The target is an anti-sigma-factor antagonist from Bacillaceae, possibly a single domain of the full protein.

Target sequence: MNGTIKPLNRGAAIRFPVKDDIRDIVDFRSAMLDRIEKGETYLTVDMSDTLVVDSAGLGILVTGYKRLQEKGGHLIIRGVRNSVKETFVQARLSDIFTFQ

Starting nanobody, numbered sequentially along the chain: QVQLQESGGGSVQPGGSLTLSCAASGYTELIDGIGWFRQAPGKENEGVAAIDLRSGSTTYADSVKGRFTISRDNAKDTVYLRMNSLKPEDTAIYYCASNFLDLFDAPFASYWGQGTQVTVSS

Computed backbone of the complex, before any changes:
């Protein structure tokens, strides 16, 4: 059996909100999940402009990670600032995501 | 934001039954799953049971398999934990939580309830 039945599908990076405004987080969740539903299996989240993330924002990234894991896919987080990276460390999530 | 509220705790004798409820309100579209966690005096928080609200899939800790059942109502705003054959070891504060990474290894969750006490003793 060929081990690669479906190649990884990736689109352009999706931008994470600058801060955890509830409307922005709801919109980001919808956009992220829509891409996964449409078949993307390699999703890059651009956090280069993100200044603050709280538990709600982290939870949305966890949702994306789990949905992609169901499909053998990958969540990549790009451009995270050091101060925001500390939030991932304190939540014990730094080893879960792939950071670039 | 999202709010989670537990109810249904109380005191029972060994072998008894209780059903806990977790009611969700606020931006409930953000909730993908609900899990039950418990903390006994002097112990760390541990996962008990979880349900994926999208698929209905359930997961249980080995210590409660066959005794506890997690379920949801049709509106998906309330999740239940039916606890049968209760043992003194089940005594703890029970919390529901949402958008958690893993039931067993990581304590992360976006939202936590305030907790409800379950006491199993003679």
């Amino acid at each position: 059996m060929n081990g690669t039945i479906k190649p990884l599908n990736r689109g352009a990076a999706i931008r994470f909100p600058v801060k955890d405004d509830i409307r922005d987080i709801v919109d980001f969740r919808s956009a992220m999940l829509d891409r996964i539903e449409k078949g993307e299996t390699y999703l890059t989240v651009d956090m280069s402009d993100t200044l603050v993330v709280d538990s709600a924002g982290l939870g949305i990234l966890v949702t994306g990670y789990k949905r992609l894991q169901e499909k053998g896919g990958h969540l990549i987080i790009r451009g995270v600032r050091n101060s925001v990276k500390e939030t991932f460390v304190q939540a014990r999530l730094s080893d879960i995501f792939t950071f670039q | 934001q999202v709010q989670l509220q537990e109810s249904g705790g109380g005191s029972v004798q060994p072998g008894g039954s209780l059903t806990l409820s977790c009611a969700a309100s606020g931006y409930t579209e953000l909730i993908d799953g609900i899990g039950w966690f418990r903390q006994a005096p002097g112990k760390e928080n541990e996962g008990v049971a979880a349900i994926d609200l999208r698929s209905g899939s359930t997961t249980y800790a080995d210590s409660v398999k066959g005794r506890f059942t997690i379920s949801r109502d049709n509106a998906k705003d309330t999740v239940y934990l039916r606890m049968n054959s209760l043992k003194p070891e089940d005594t703890a504060i029970y919390y529901c939580a949402s958008n958690f990474l893993d039931l067993f290894d990581a304590p992360f969750a976006s939202y936590w309830g305030q907790g409800t006490q379950v006491t199993v003793s003679s």

Every complex described here is a model, so the binding outcomes are predicted rather than measured.

## Phe100Ser

The Phe100Ser variant is built from the starting design and is predicted to be a much weaker binder. Phe100, in the nanobody's CDR3, hydrogen bonds through its backbone to the target's Lys66. Serine has the same backbone atoms, yet the variant finds no reliable binding position, so that bond alone does not explain the loss.

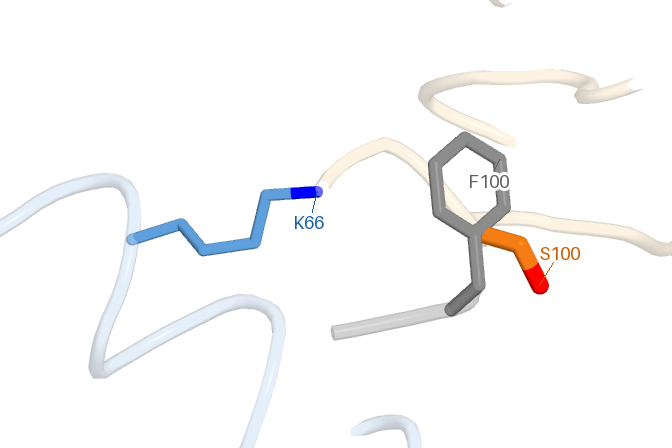
Phe100Ser laid onto the starting pose near target Lys66, with the old side chain in gray, the new one in orange and target residues in blue. Throughout, dashed lines are the polar contacts of just the one model drawn; the discussion ignores those that don't recur across predictions.

## Phe100Lys

Phe100Lys is likely a major setback, and the model cannot place it with confidence. A positive charge near the target's Lys66 could be unwelcome, but neutral serine also fares badly, so losing the ring is the simpler guess.

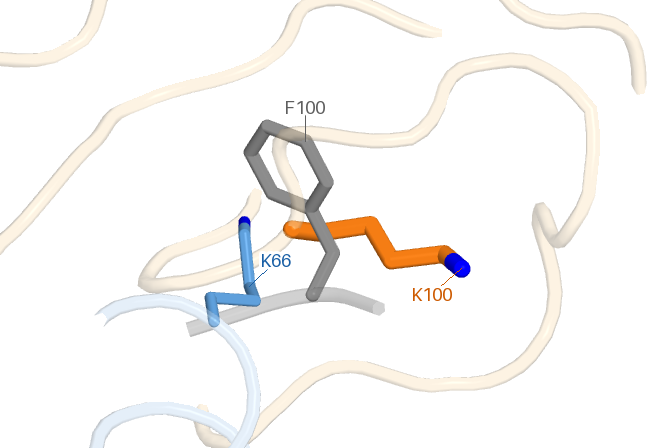
Phe100Lys overlaid on the starting pose, with target Lys66.

## Asp32Ile

Judged against the current lead, still the starting design, the Asp32Ile variant's predicted hold is far looser. Asp32 in CDR1 forms salt bridges with the target's Arg29 and Arg67, and both hydrogen bonds to and rests against its Thr63. Isoleucine offers neither charge nor a side-chain hydrogen bond, which probably explains why no dependable complex emerges.

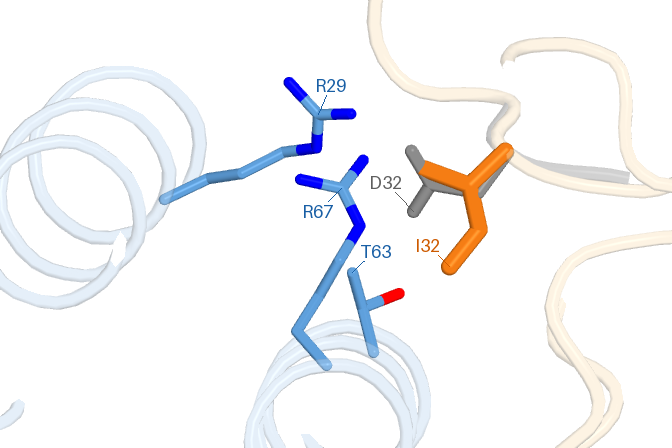
Asp32Ile overlaid on the starting pose, with target Arg29, Thr63 and Arg67.

## Leu53Phe

Made from the current lead, Leu53Phe is predicted to be the stronger binder, and it takes over as lead. Neither residue at this CDR2 position keeps steady contact with the target. Next door, the nanobody's Asp52 loses a close approach to the target's like-charged Glu70. The larger side chain may shift the loop and ease that repulsion, but any benefit appears indirect.

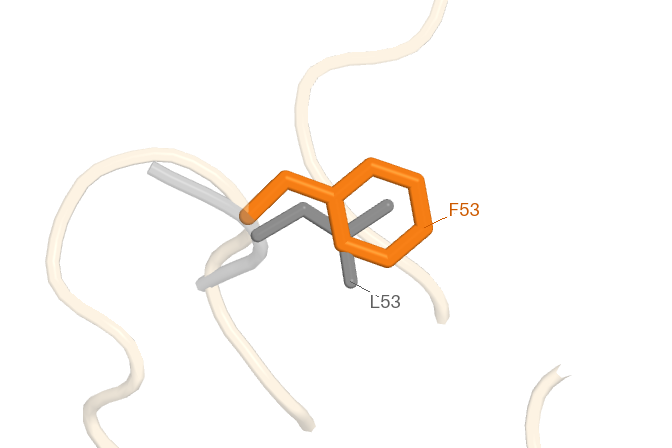
Leu53Phe, with no target residue near enough to draw.

## Asn99Ser

Asn99Ser is likely a large step backward. Asn99 in CDR3 only grazes the target's Gly59 and Thr63, yet with the shorter serine the binding position becomes uncertain. Such light contacts hardly account for this, though the amide may help organize the loop.

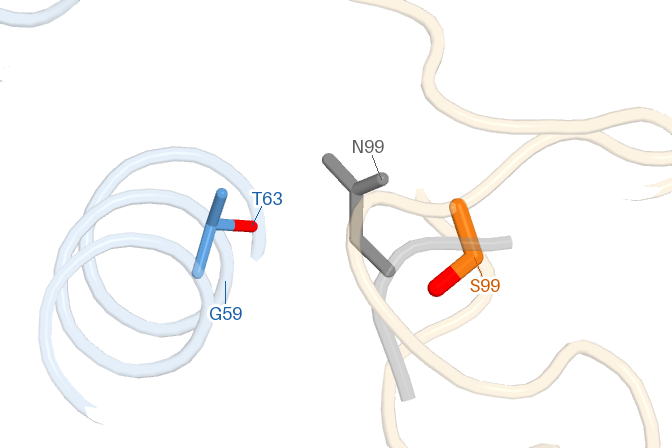
Asn99Ser beside target Gly59 and Thr63.

## Phe100Gln

Next to the current lead, Phe100Gln has a much looser predicted grip and no trustworthy placement. Glutamine is fairly long, uncharged and just as capable of the backbone bond to the target's Lys66. What it lacks is a rigid, hydrophobic ring, which may matter for the shape of CDR3.

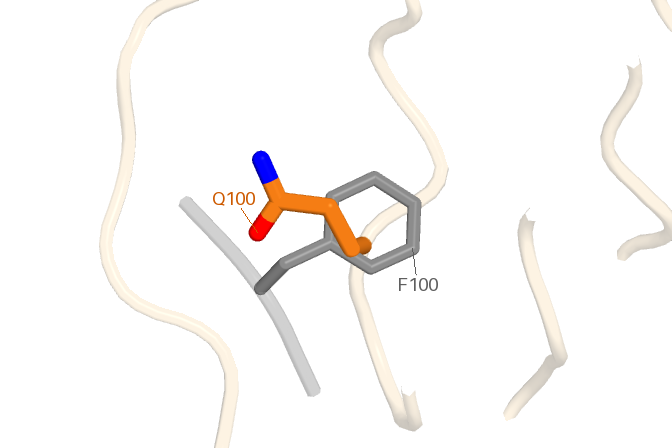
Phe100Gln, with no target residue within drawing range.

## Phe100Tyr

The Phe100Tyr variant of the current lead is expected to bind far more weakly. It keeps the ring and adds only a hydroxyl, but the model no longer settles on a complex. Aromatic character is evidently not enough. Phe100 may occupy a snug, nonpolar space, although its backbone bond to the target's Lys66 tells us nothing about that.

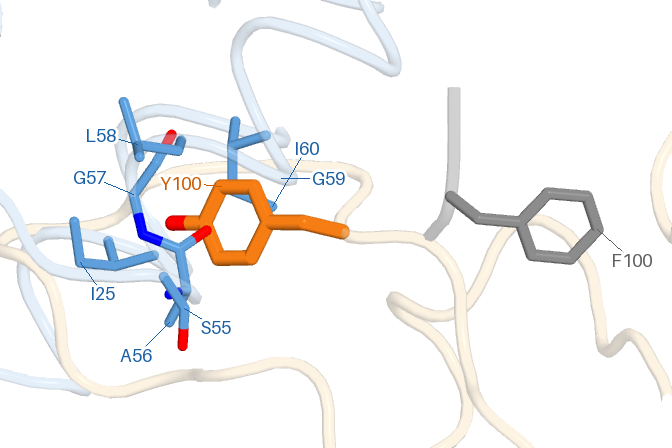
Phe100Tyr overlaid on the earlier pose, with target Ile25 and the stretch from Ser55 to Ile60.

## Leu30Phe

Leu30Phe is likely a serious setback. Leu30 in CDR1 lies against Val26 on a target helix, an ordinary hydrophobic pairing. Phenylalanine is hydrophobic too, but the variant has no convincing binding position, perhaps because a broad, flat ring fits poorly where leucine sits.

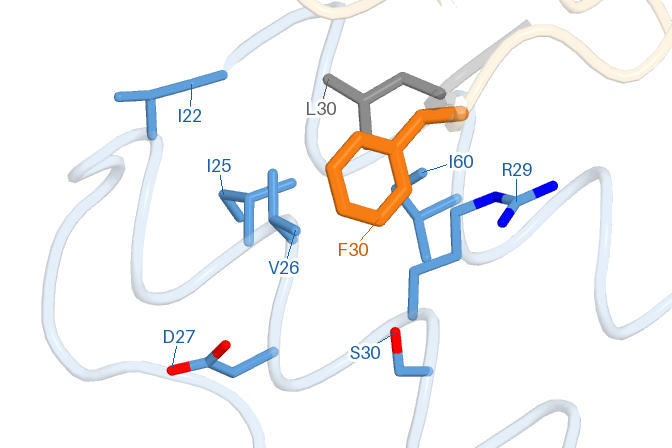
Leu30Phe overlaid on the earlier pose, with target residues including Ile22, Val26, Arg29 and Ile60.

## Phe108Leu

Compared with the current lead, the Phe108Leu variant's modelled hold is far looser. Phe108 in CDR3 nestles among the target's Ser55, Leu58, Gly59, Val62, Ala91 and Leu93, a largely nonpolar pocket. Leucine has suitable chemistry but probably too little surface to fill it, and the complex cannot be modelled reliably.

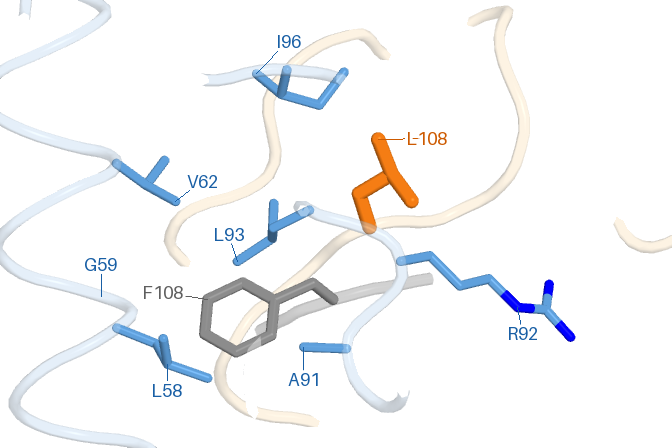
Phe108Leu among target residues including Leu58, Val62, Ala91 and Leu93.

## Phe100Glu

Built from the current lead, Phe100Glu is predicted to be much the weaker binder. One might expect glutamate to add a salt bridge to the existing backbone bond with the target's Lys66, but no credible complex forms. With both charges faring badly here, the position seems to depend on something other than electrostatics.

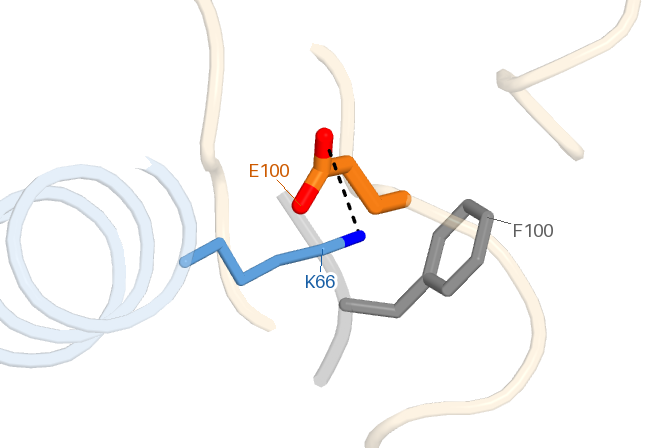
Phe100Glu near target Lys66.

## Leu30Glu

Leu30Glu is likely a heavy loss, leaving the nanobody's placement unresolved. It swaps the hydrophobic contact with the target's Val26 for a carboxylate, which is costly to shield from water. As with phenylalanine at this position, leucine's particular fit is probably lost as well.

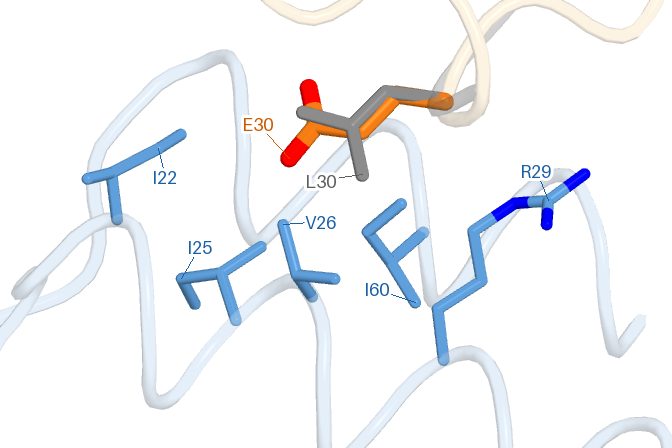
Leu30Glu overlaid on the earlier pose, with target Ile22, Ile25, Val26, Arg29 and Ile60.

## Phe100Ala

Against the current lead, Phe100Ala is computed to hold on far less firmly, with no well-defined binding position. Alanine stays nonpolar and could still make the backbone bond to the target's Lys66, but it removes the ring. Together with the other substitutions here, this suggests that the loop relies on phenylalanine's exact size and shape.

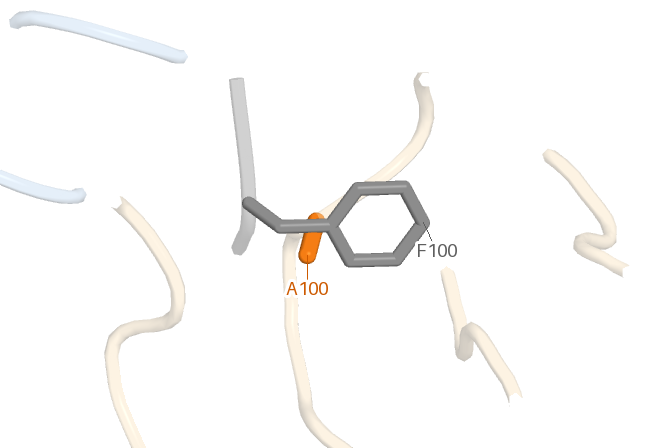
Phe100Ala overlaid on the earlier pose, with no target residue close enough to show.

## Leu30Ile

The Leu30Ile variant comes from the current lead and is predicted to bind much more weakly. Isoleucine matches leucine in size and is similarly greasy, but it branches closer to the backbone. Even so, the model cannot dock the variant with any certainty, which points to shape as the requirement beside the target's Val26.

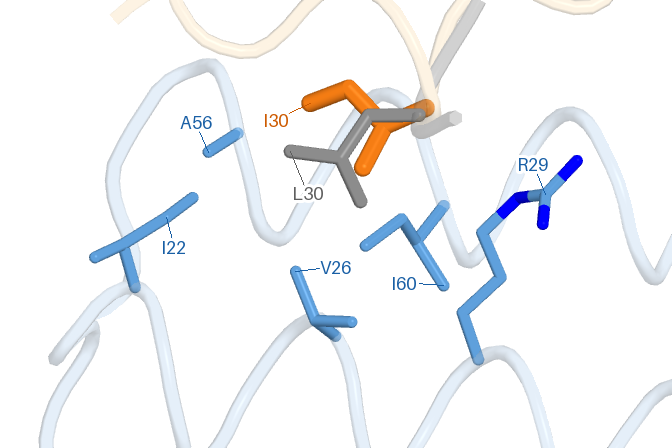
Leu30Ile with target Ile22, Val26, Arg29, Ala56 and Ile60.

## Phe108Lys

Phe108Lys is likely a severe setback, and no stable placement is found. The ring that lies against the target's Leu58, Val62, Ala91 and Leu93 gives way to a thin, flexible chain with a charged tip. Lysine presumably fills the pocket poorly, and none of these neighbors can balance its charge.

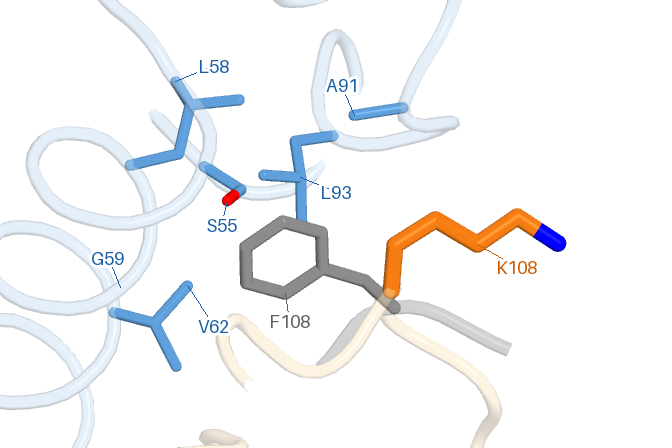
Phe108Lys overlaid on the earlier pose, with target Ser55, Leu58, Gly59, Val62, Ala91 and Leu93.

## Ser110Pro

Judged against the current lead, Ser110Pro has a firmer predicted hold and is carried forward alongside Phe53. Ser110 in CDR3 hydrogen bonds through its backbone to the target's Ser55, and through its side chain to the backbone of the target's Ser55 and Gly59. Proline gives up those bonds and simply leans on Ser55.

Elsewhere, the nanobody's Asn99 gains hydrogen bonds to the target's Thr63 and Gly59 backbone, while its Phe108 loses contact with Ser55 and Gly59. The loop seems to reseat itself, with the new Asn99 bonds perhaps outweighing the losses.

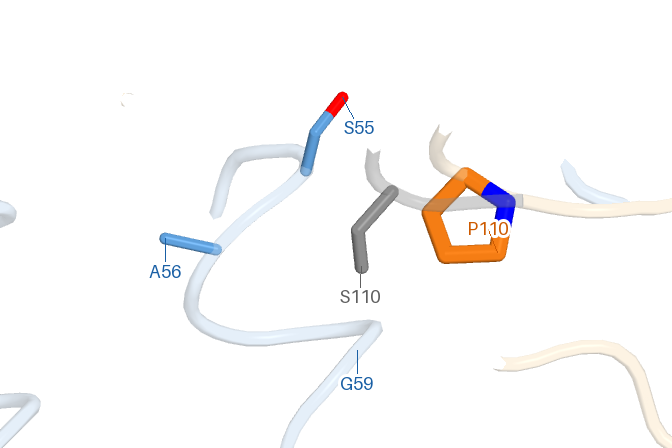
Ser110Pro beside target Ser55, Ala56 and Gly59.

## Phe108Met

Phe108Met, built from the new lead, is predicted to be a far weaker binder. In that lead, Phe108 rests on the target's Ala91 and Leu93. Methionine keeps Ala91 but trades Leu93 for Arg92. The nanobody's Leu30, Pro110 and Tyr111 pick up contacts with the target's Ile60, Gly59 and Ala56, respectively, without rescuing the result. Like leucine and lysine, methionine probably cannot stand in for a broad, rigid ring.

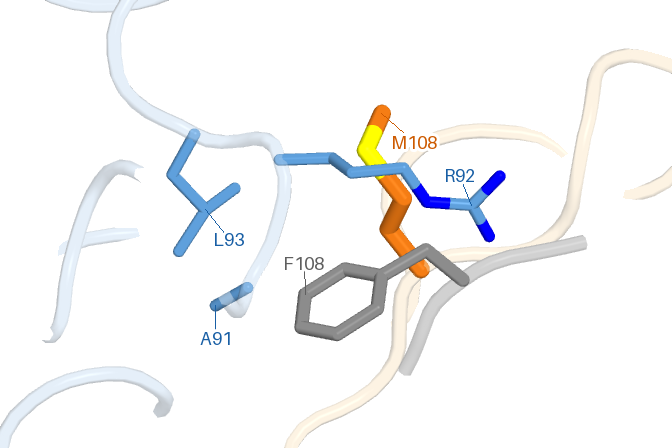
Phe108Met with target Ala91, Arg92 and Leu93.

## Arg54Phe

Arg54Phe is likely an improvement and becomes the current lead. Arg54 in CDR2 forms a salt bridge with the target's Glu70, but also presses against the like-charged Arg67. Phenylalanine gives up both the bridge and the repulsion, settling against the target's Leu33, Thr63 and Arg67.

The nanobody's Asp52 now forms a salt bridge with Arg67, though it also comes close to Glu70 again, and its Leu30 gains contact with the target's Ile60. Nonpolar packing and better charge pairing around Arg67 plausibly more than repay the lost bridge.

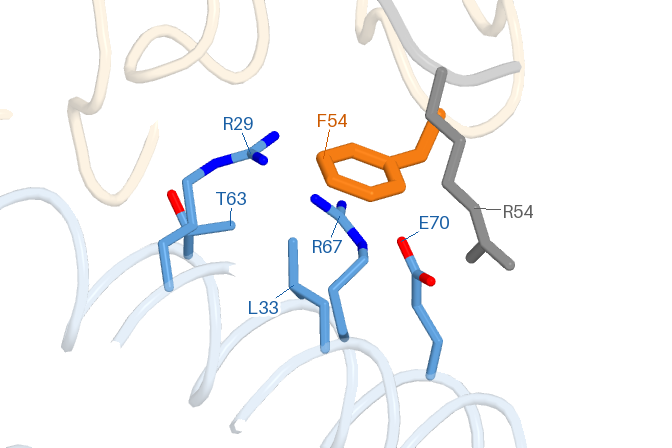
Arg54Phe among target Arg29, Leu33, Thr63, Arg67 and Glu70.

## Pro110Ala

Relative to the current lead, the Pro110Ala variant's modelled hold is firmer, so alanine is kept. Proline sits against the target's Ser55, whereas alanine only brushes Ser55 and Gly59, so added contact does not explain the gain. Since proline improves on serine and alanine on proline, this spot may prefer a small nonpolar side chain, with alanine placing less constraint on the backbone.

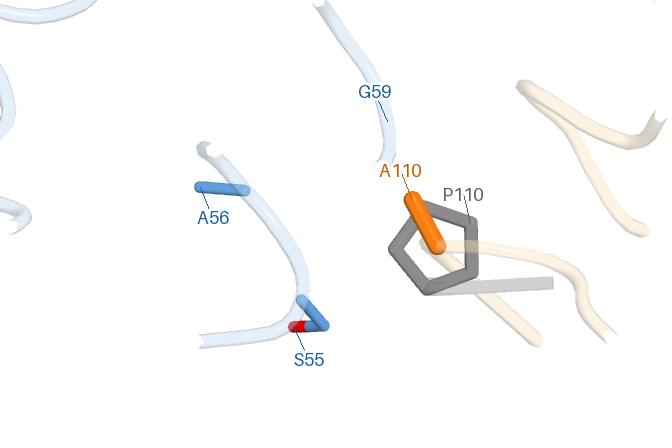
Pro110Ala beside target Ser55, Ala56 and Gly59.

## Tyr111Phe

Made from the current lead, Tyr111Phe is predicted to be neither stronger nor weaker, and it is not carried forward. Tyr111 in CDR3 skims the target's Ala56. Phenylalanine sits against it more fully, and the nanobody's Ala110 gains a backbone hydrogen bond to the target's Ser55. Neither change brings a clear benefit, and the hydroxyl appears dispensable.

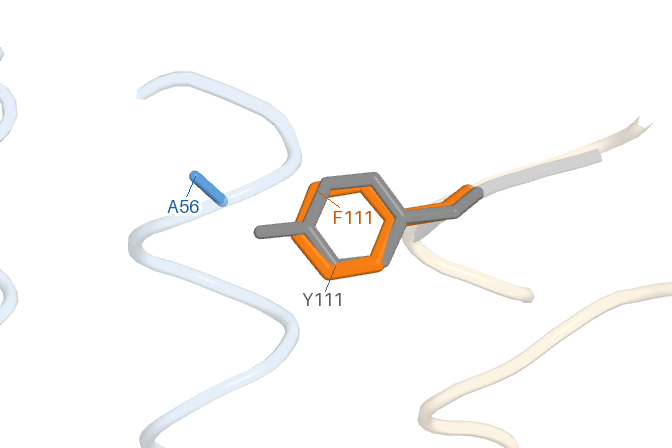
Tyr111Phe next to target Ala56.

## What the predictions favor

The best design overall carries Leu53Phe, Arg54Phe and Ser110Ala, the last reached by way of proline. Its interface is modelled with confidence, and it is predicted to bind far better than the starting nanobody.

Final sequence: QVQLQESGGGSVQPGGSLTLSCAASGYTELIDGIGWFRQAPGKENEGVAAIDFFSGSTTYADSVKGRFTISRDNAKDTVYLRMNSLKPEDTAIYYCASNFLDLFDAPFAAYWGQGTQVTVSS

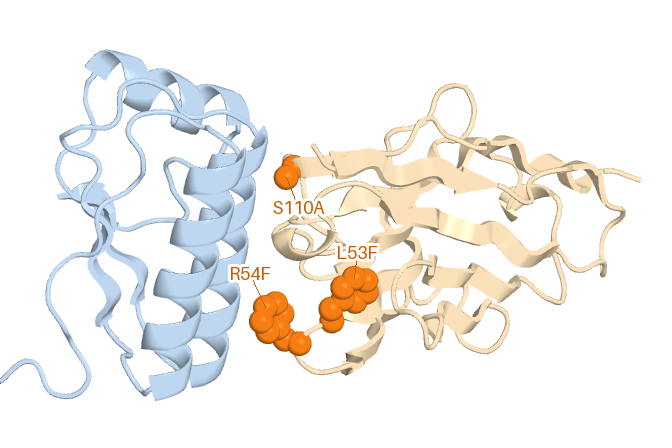
The final complex, with the target in pale blue, the nanobody in pale orange and the side chains that differ from the start as orange spheres.

The predictions favor closely fitting hydrophobic side chains on the target's mostly helical face. In CDR3, Phe108 fills the pocket around the target's Leu58, Val62, Ala91 and Leu93. Beside it, though untested, Leu101 meets the target's Val62, Tyr65, Leu93 and Ile96, and Pro107 meets Arg92. In CDR1, Leu30 covers the target's Ile22, Val26 and Ile60. In CDR2, phenylalanine is preferred over arginine at position 54, against the target's Leu33, Thr63 and Arg67.

The polar positions seem to need an acid at 32 and an amide at 99. In the final model, the nanobody's Asp32 hydrogen bonds to the target's Thr63 and now forms its salt bridge with Lys66, while its Asn99 bonds to Thr63 and the Gly59 backbone. The models also favor a small nonpolar residue at nanobody position 110, and phenylalanine at 53 and 100 for reasons the contacts leave open. Position 111 accepts tyrosine or phenylalanine.

The predictions argue against placing a positive charge beside the target's Arg67, removing the charge from Asp32 or shortening Asn99. They also warn against replacing the nanobody's Leu30, Phe100 or Phe108, where even conservative mutations carry a large predicted cost.